Tuning a nanobody against a chemokine-like protein

A small, polar protein offers a binder little room to bury hydrophobic surface. On this target, a chemokine interleukin-8-like domain-containing protein, the site mixes leucine and isoleucine side chains with charged groups and exposed backbone, spread over strands, loops and a helix. A binder has to cover the nonpolar parts while giving the polar groups partners to replace the water they lose.

The target sequence was: STAILEANGSYQNCRCMKHTSDFIHPKKYESIEIIPLGGACRTTEIILKLKKGPKVCVNPNAPWMKKVLSNL

The starting nanobody was: QVQLVESGGGLVQPGGSLRLSCAASGFTISDDPMTWVRQAPGKGPEWIAVILPNGRAFRTDSTKGRFTISRDNAKNTLYLQMTSLKPEDTALYYCAKDSDDDPGKYYRGPGTQVTVSS

This is the structural model for those sequences.
Amino acid sequence: STAILEANGSYQNCRCMKHTSDFIHPKKYESIEIIPLGGACRTTEIILKLKKGPKVCVNPNAPWMKKVLSNL
Amino acid sequence: QVQLVESGGGLVQPGGSLRLSCAASGFTISDDPMTWVRQAPGKGPEWIAVILPNGRAFRTDSTKGRFTISRDNAKNTLYLQMTSLKPEDTALYYCAKDSDDDPGKYYRGPGTQVTVSS
Repeated sequence: STAILEANGSYQNCRCMKHTSDFIHPKKYESIEIIPLGGACRTTEIILKLKKGPKVCVNPNAPWMKKVLSNL
Repeated sequence: QVQLVESGGGLVQPGGSLRLSCAASGFTISDDPMTWVRQAPGKGPEWIAVILPNGRAFRTDSTKGRFTISRDNAKNTLYLQMTSLKPEDTALYYCAKDSDDDPGKYYRGPGTQVTVSS
């Protein structure tokens, strides 16, 4: 009865090809799109729509992003 | 080490209700997005609901609002309240989170079977 592990789905239809772990200040966000794991992508995808500039994929495991998600 | 253990599944008639539980250890469930996922025989996984660290929750449209995710941080336990169950809800239900240490991987429990049948 122990958790494990491992992706069972392939990550075949992920929207993010790569992620940044670099901090992006919440003042710059227009919106945050969160696509939960367990569908098209084996991991959660966090896509920031910035007030200025392109959309940015963020590493969901970055400690600063976890803090942002706690303070929404 | 991360552990997730689901319970509360079973056989239920159409129209019935169940509450699934996911007991977590090795991490604090309020620190991560936590997701319920289901997988029916012969189909791919389908996320059902997610709860964010701030407590806000979202759910997939396909269940038409019949399932509600929640958590009890003191018990480190995630819940899925299921109502108005239909045969098409028959699936293995499990909770999941992204791995902190292995990019592109996630943790899930062994799951709890929900079978909706007359």

All structures and binding effects described here were inferred by computation, and none was measured. Residues are numbered sequentially along each chain, without an antibody numbering scheme.

In the starting model, the binder's framework residues Val37, Pro45, Glu46 and Trp47 gathered around target Gly38. From CDR1, Asp32 formed a salt bridge with target Lys66 and Pro33 rested on target Leu69. CDR2 reached from target Ile34 to the end of the target's helix, while CDR3 met target Glu6, Leu37, Arg42, Thr44, Asn61 and Lys66. Each variant was made from the best design so far, called the current lead, and compared with it.

The first change, Y106W in CDR3, was predicted to be deleterious. Binder Tyr106 had lain against target Leu37 and Arg42, whereas the tryptophan variant could not be placed on the target reliably. The larger ring may have been hard to accommodate, but there were no dependable new contacts to show this. Tyrosine stayed.

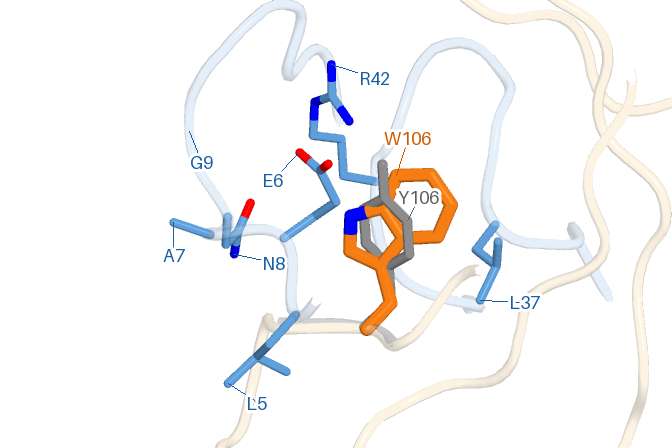
Y106W is shown with the old side chain in gray, the new one in orange and target residues, including Glu6, Leu37 and Arg42, in blue. Each close-up shows one of several predicted models, with close polar atoms joined by dashes; the discussion ignores those that don't recur across predictions.

With L52K in CDR2, predicted binding was weaker. Binder Leu52 had made a hydrophobic contact with target Ile34, and the lysine variant had no trustworthy binding geometry. Placing a charge beside a nonpolar side chain usually carries a desolvation cost, which is a plausible reason here. The change was dropped.

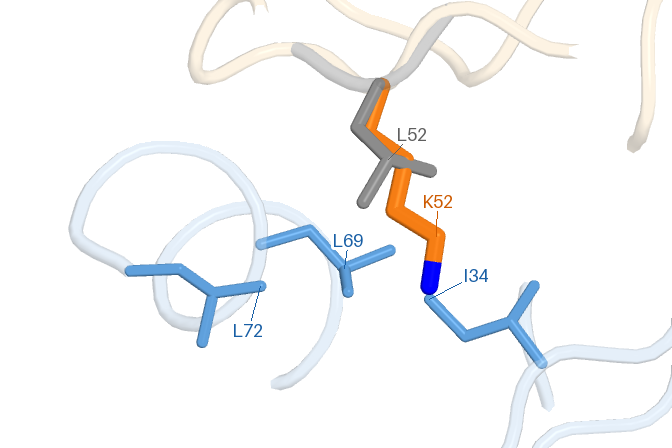
L52K is overlaid on the earlier design's pose, beside target Ile34, Leu69 and Leu72.

L52H, at the same position, was also predicted to be deleterious. The leucine's contact with target Ile34 again gave way to an uncertain pose. Histidine and lysine differ in shape but are both more polar than leucine, so together they suggested a preference for a hydrophobic side chain. The starting design remained the current lead.

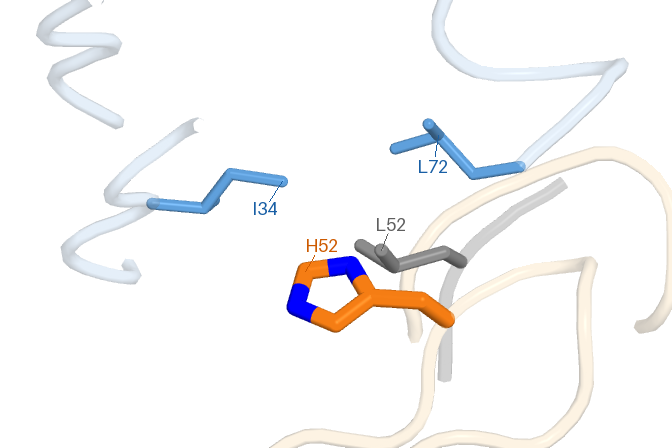
L52H is shown with target Ile34 and Leu72.

The CDR2 change N54G made predicted binding much stronger. Binder Asn54 had touched target Ser70 and formed hydrogen bonds with the backbone of target Leu69 and Leu72. Gly54 only grazed these residues, but contacts appeared elsewhere: binder Leu52 and Arg56 both settled against target Leu72, and binder Gln3 reached target Ser1.

Glycine has no side chain and can adopt backbone angles that strain most other residues, so it may have let the loop fit more closely around the end of the helix. A residue can evidently make hydrogen bonds in a model and still be a poor choice for its position. This variant became the current lead.

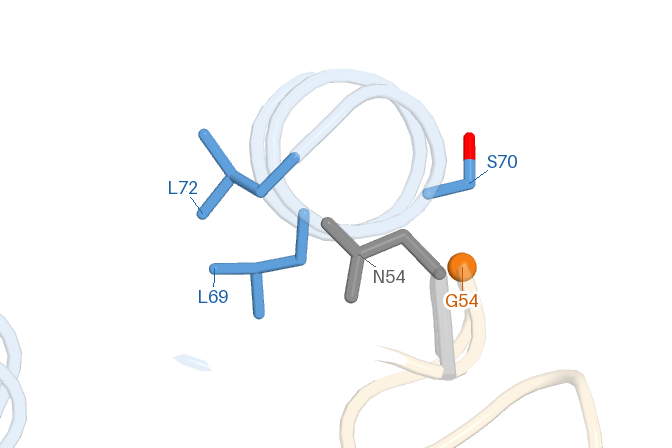
N54G is shown with target Leu69, Ser70 and Leu72.

Y106W, now made on the lead carrying Gly54, was predicted to be deleterious. This time the complex could be interpreted. The tryptophan kept the tyrosine's contacts with target Leu37 and Arg42 and added target Gly38, but the backbone of binder Gly104 lost a hydrogen bond to target Arg42, and binder Gln3 left target Ser1. The bulkier ring probably disturbed the surrounding loop by more than its extra contact was worth. It was not kept.

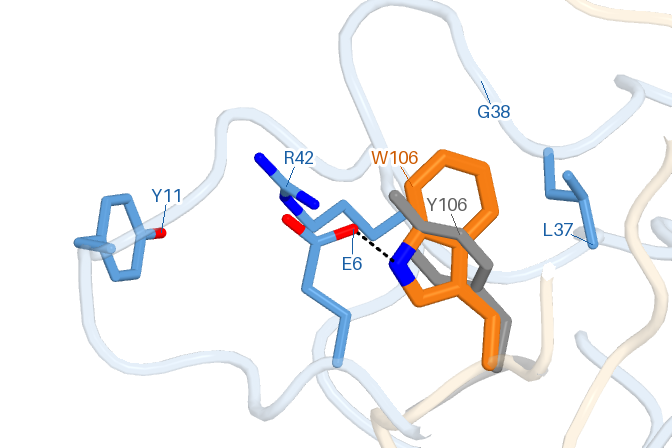
Y106W is shown with target Glu6, Tyr11, Leu37, Gly38 and Arg42.

K105S, one position earlier in CDR3, was predicted to be beneficial. Binder Lys105 had formed a salt bridge with target Glu6 in the starting model, but in the current lead it merely leaned on that residue. Ser105 instead touched target Leu5 and made a hydrogen bond to the backbone of target Asn8. A short polar side chain seemed to suit close approach to the target's N-terminal segment better than a long, flexible one. The contact between binder Gln3 and target Ser1 was lost here too, suggesting that it mattered little. The current lead became N54G/K105S.

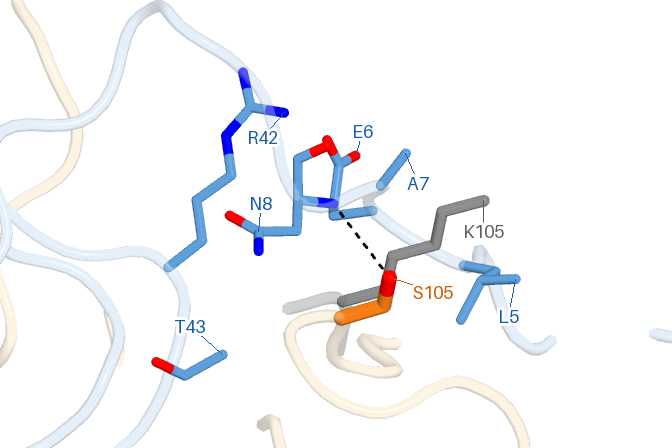
K105S is shown with target Leu5 through Asn8, Arg42 and Thr43.

Predicted binding was weaker with D98N in CDR3. Binder Asp98 had sat against target Thr44, hydrogen bonding to both its side chain and its backbone. Asn98 touched target Thr43 and Thr44 and kept the backbone bond, but lost the bond to the side chain. Binder Val5, Asp102 and Arg108 also parted from target Thr2, Leu5 and Ile4, respectively. A carboxylate accepts hydrogen bonds at both oxygens, and turning one into a donor group may have spoiled the pairing with the threonine. Aspartate was retained.

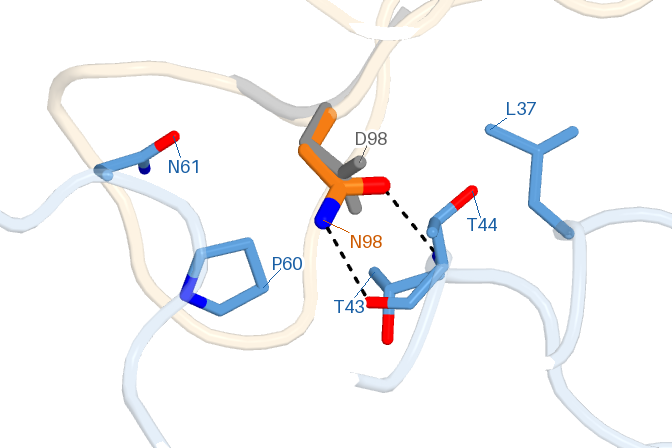
D98N is shown with target Leu37, Thr43, Thr44, Pro60 and Asn61.

G54N, which restored the original residue, was predicted to be strongly deleterious. Where glycine had only brushed the target, asparagine again touched target Ser70 and bonded to the backbone of target Leu72. Meanwhile binder Arg56 lost target Leu72, and binder Pro33 lost target Leu69. The reversal supported the idea that the asparagine's own contacts came at the expense of the fit around it. Gly54 stayed.

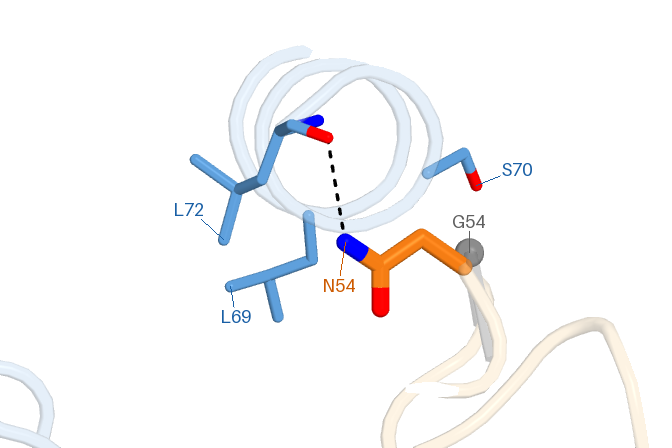
G54N is shown with target Leu69, Ser70 and Leu72.

D98G made predicted binding much weaker. All of the aspartate's interactions with target Thr44 disappeared, leaving only a glancing contact between the glycine and target Leu37. The losses extended to the backbone hydrogen bond between binder Trp47 and target Gly38, and to the contacts of binder Pro33 with target Leu69 and binder Asp102 with target Leu5. Removing this side chain apparently took away an anchor, and may also have loosened the loop. The lead was unchanged.

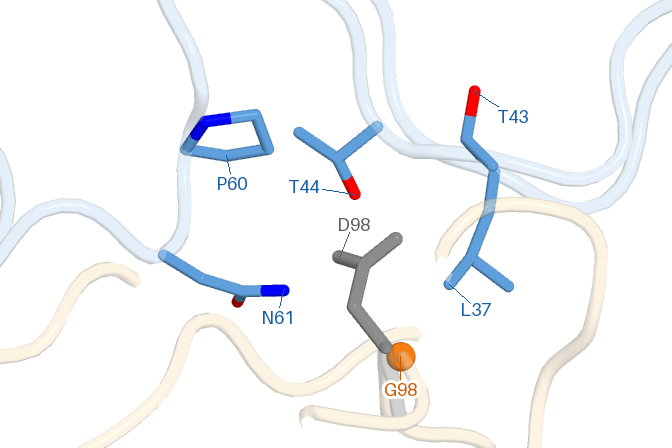
D98G is shown with target Leu37, Thr43, Thr44, Pro60 and Asn61.

D98E was likewise predicted to be strongly deleterious. Glutamate touched target Leu37 and Thr43 and still bonded to the backbone of target Thr44, but no longer to its side chain. The backbone of neighboring binder Ser99 lost its hydrogen bond to target Asn61, and binder Pro33 left target Leu69. Since the charge was preserved, the extra methylene group was the likely problem. All three replacements had lost the bond to the threonine side chain, pointing to a need for both the length and the chemistry of aspartate, which was kept.

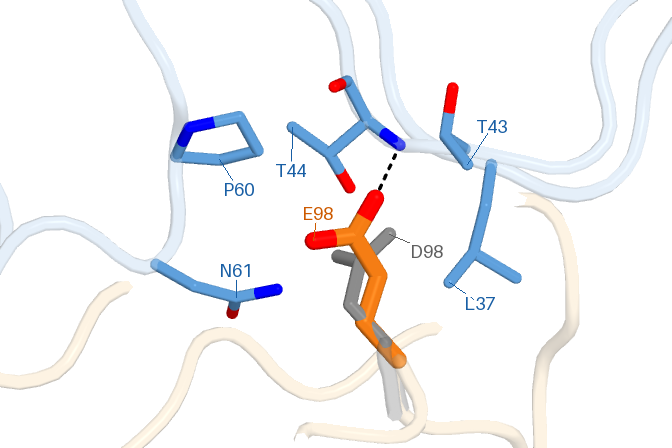
D98E is shown with target Leu37, Thr43, Thr44, Pro60 and Asn61.

With P53L in CDR2, predicted binding was weaker. Leucine retained the proline's contacts with target Leu69 and Ser70 and added target Lys66, while binder Pro33 lost target Leu69. These contacts did not clearly explain the result. Proline restricts the backbone and may have held the loop in a useful shape, so that extra reach was a poor exchange. The variant was set aside.

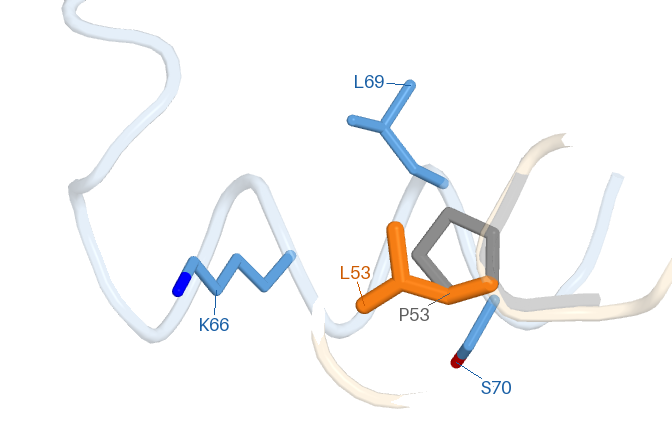
P53L is shown with target Lys66, Leu69 and Ser70.

L52I was predicted to be neutral. Isoleucine kept the contact with target Ile34 and also reached target Leu69. Binder Pro53 gained a backbone hydrogen bond with target Ser70 and binder Phe58 met target Ile34, while binder Pro33 lost target Leu69. The rearrangement brought no clear advantage, so Leu52 stayed. Tolerance of isoleucine, unlike lysine or histidine, fitted a need for an aliphatic residue here.

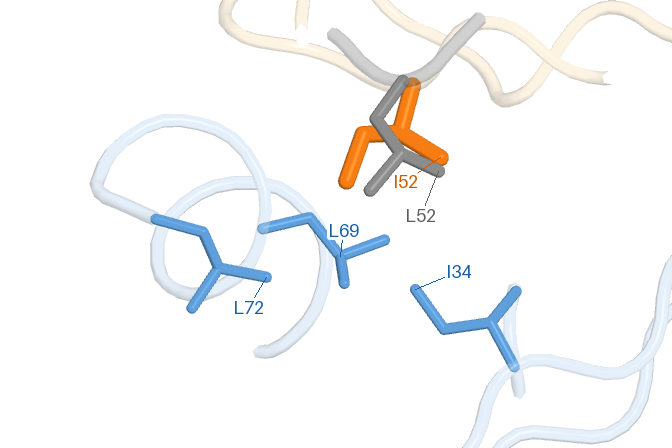
L52I is shown with target Ile34, Leu69 and Leu72.

Predicted binding became much weaker with Y106E. In the current lead, binder Tyr106 lay against target Glu6, Leu37 and Arg42 and shared a backbone hydrogen bond with that Glu6. Glutamate kept only marginal contact with target Leu37 and Arg42. Binder Tyr107 also lost target Leu5, although binder Thr35 gained target Leu37. An acid might look like a good partner for the nearby arginine, but no salt bridge formed. The change probably sacrificed a broad packing surface while bringing negative charge near target Glu6, and it was discarded.

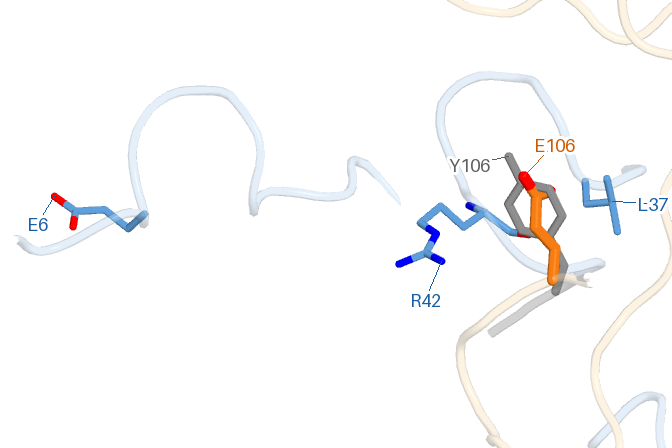
Y106E is shown with target Glu6, Leu37 and Arg42.

D102Y in CDR3 was predicted to be beneficial. Both the old and new residues touched target Leu5, but an aromatic ring offers leucine far more nonpolar surface than a carboxylate does and costs less to remove from water. That better match was a likely source of the gain, along with new contacts from binder Thr35 to target Leu37 and from binder Ser105 to target Ala7. The change was carried forward, making N54G/D102Y/K105S the current lead.

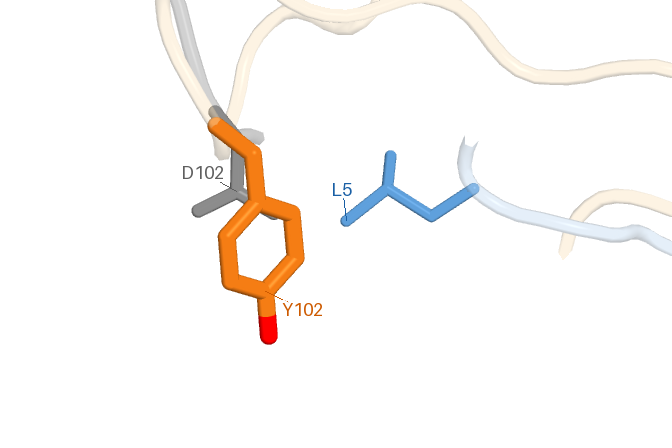
D102Y is shown with target Leu5.

G54I was predicted to be strongly deleterious. In this lead, binder Gly54 shared a backbone hydrogen bond with target Leu69, whereas the isoleucine variant gave no reliable model of the complex. A bulky, beta-branched residue could crowd the helix end or prevent the loop from turning as before. Either reading agreed with the asparagine results, and glycine remained.

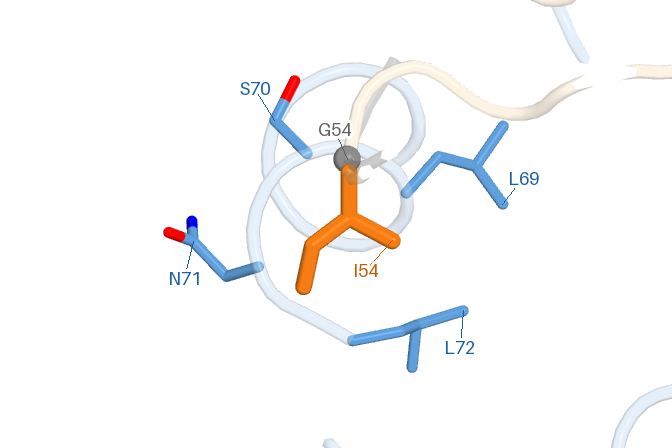
G54I is shown with target Leu69, Ser70, Asn71 and Leu72.

R56I in CDR2 left predicted binding about the same. Isoleucine rested on target Leu72 as arginine had, suggesting that this contact depended on hydrocarbon surface more than on charge. Binder Phe58 gained target Ile34 and binder Pro33 lost target Leu69. That loss had now accompanied two neutral changes, so it was unlikely to explain the deleterious ones by itself. Arg56 was kept.

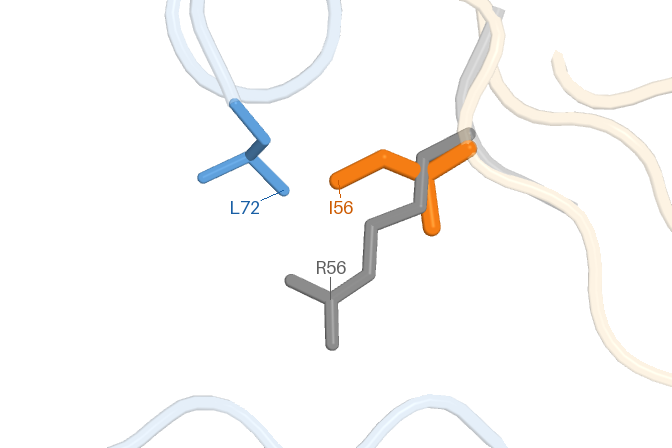
R56I is shown with target Leu72.

The best design overall was N54G/D102Y/K105S. Its predicted binding was much stronger than that of the starting nanobody, and its interface was modelled with confidence.

Its sequence was: QVQLVESGGGLVQPGGSLRLSCAASGFTISDDPMTWVRQAPGKGPEWIAVILPGGRAFRTDSTKGRFTISRDNAKNTLYLQMTSLKPEDTALYYCAKDSDDYPGSYYRGPGTQVTVSS

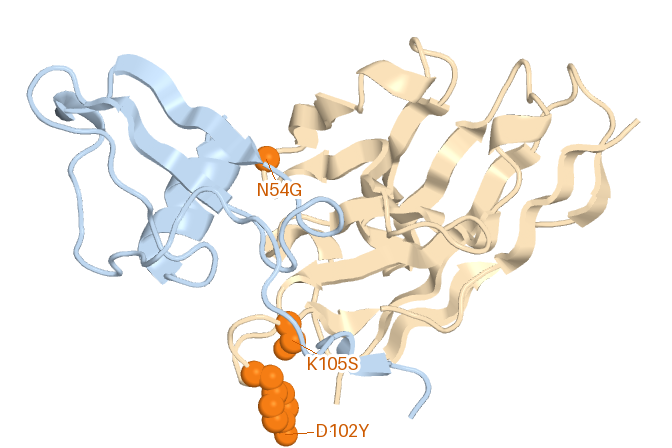
The final complex is shown with the target in pale blue, the binder in pale orange and the changed residues of N54G/D102Y/K105S as orange spheres.

Taken together, the predictions favored a binder that pairs with the target's exposed backbone and covers the hydrophobic side chains beside it. In the final model, binder Glu46 and Trp47 made backbone hydrogen bonds with target Gly38, as did binder Tyr106 with target Glu6, binder Arg108 with target Ile4 and binder Gly54 with target Leu69. The framework positions were never varied, so their importance rested on the model alone.

In the binder's CDR3, the predictions favored aspartate at 98 to hydrogen bond with target Thr44, tyrosine at 102 and a small serine at 105 beside target Leu5, and tyrosine at 106 across target Leu37 and Arg42. In CDR2, they favored leucine or isoleucine at 52 against target Ile34, then proline at 53 and glycine at 54 at the helix end, with either arginine or isoleucine at 56 against target Leu72. They argued against polar or charged residues at 52, leucine at 53, a side chain at 54, any of the tested substitutes for Asp98, and a larger ring or an acid at 106.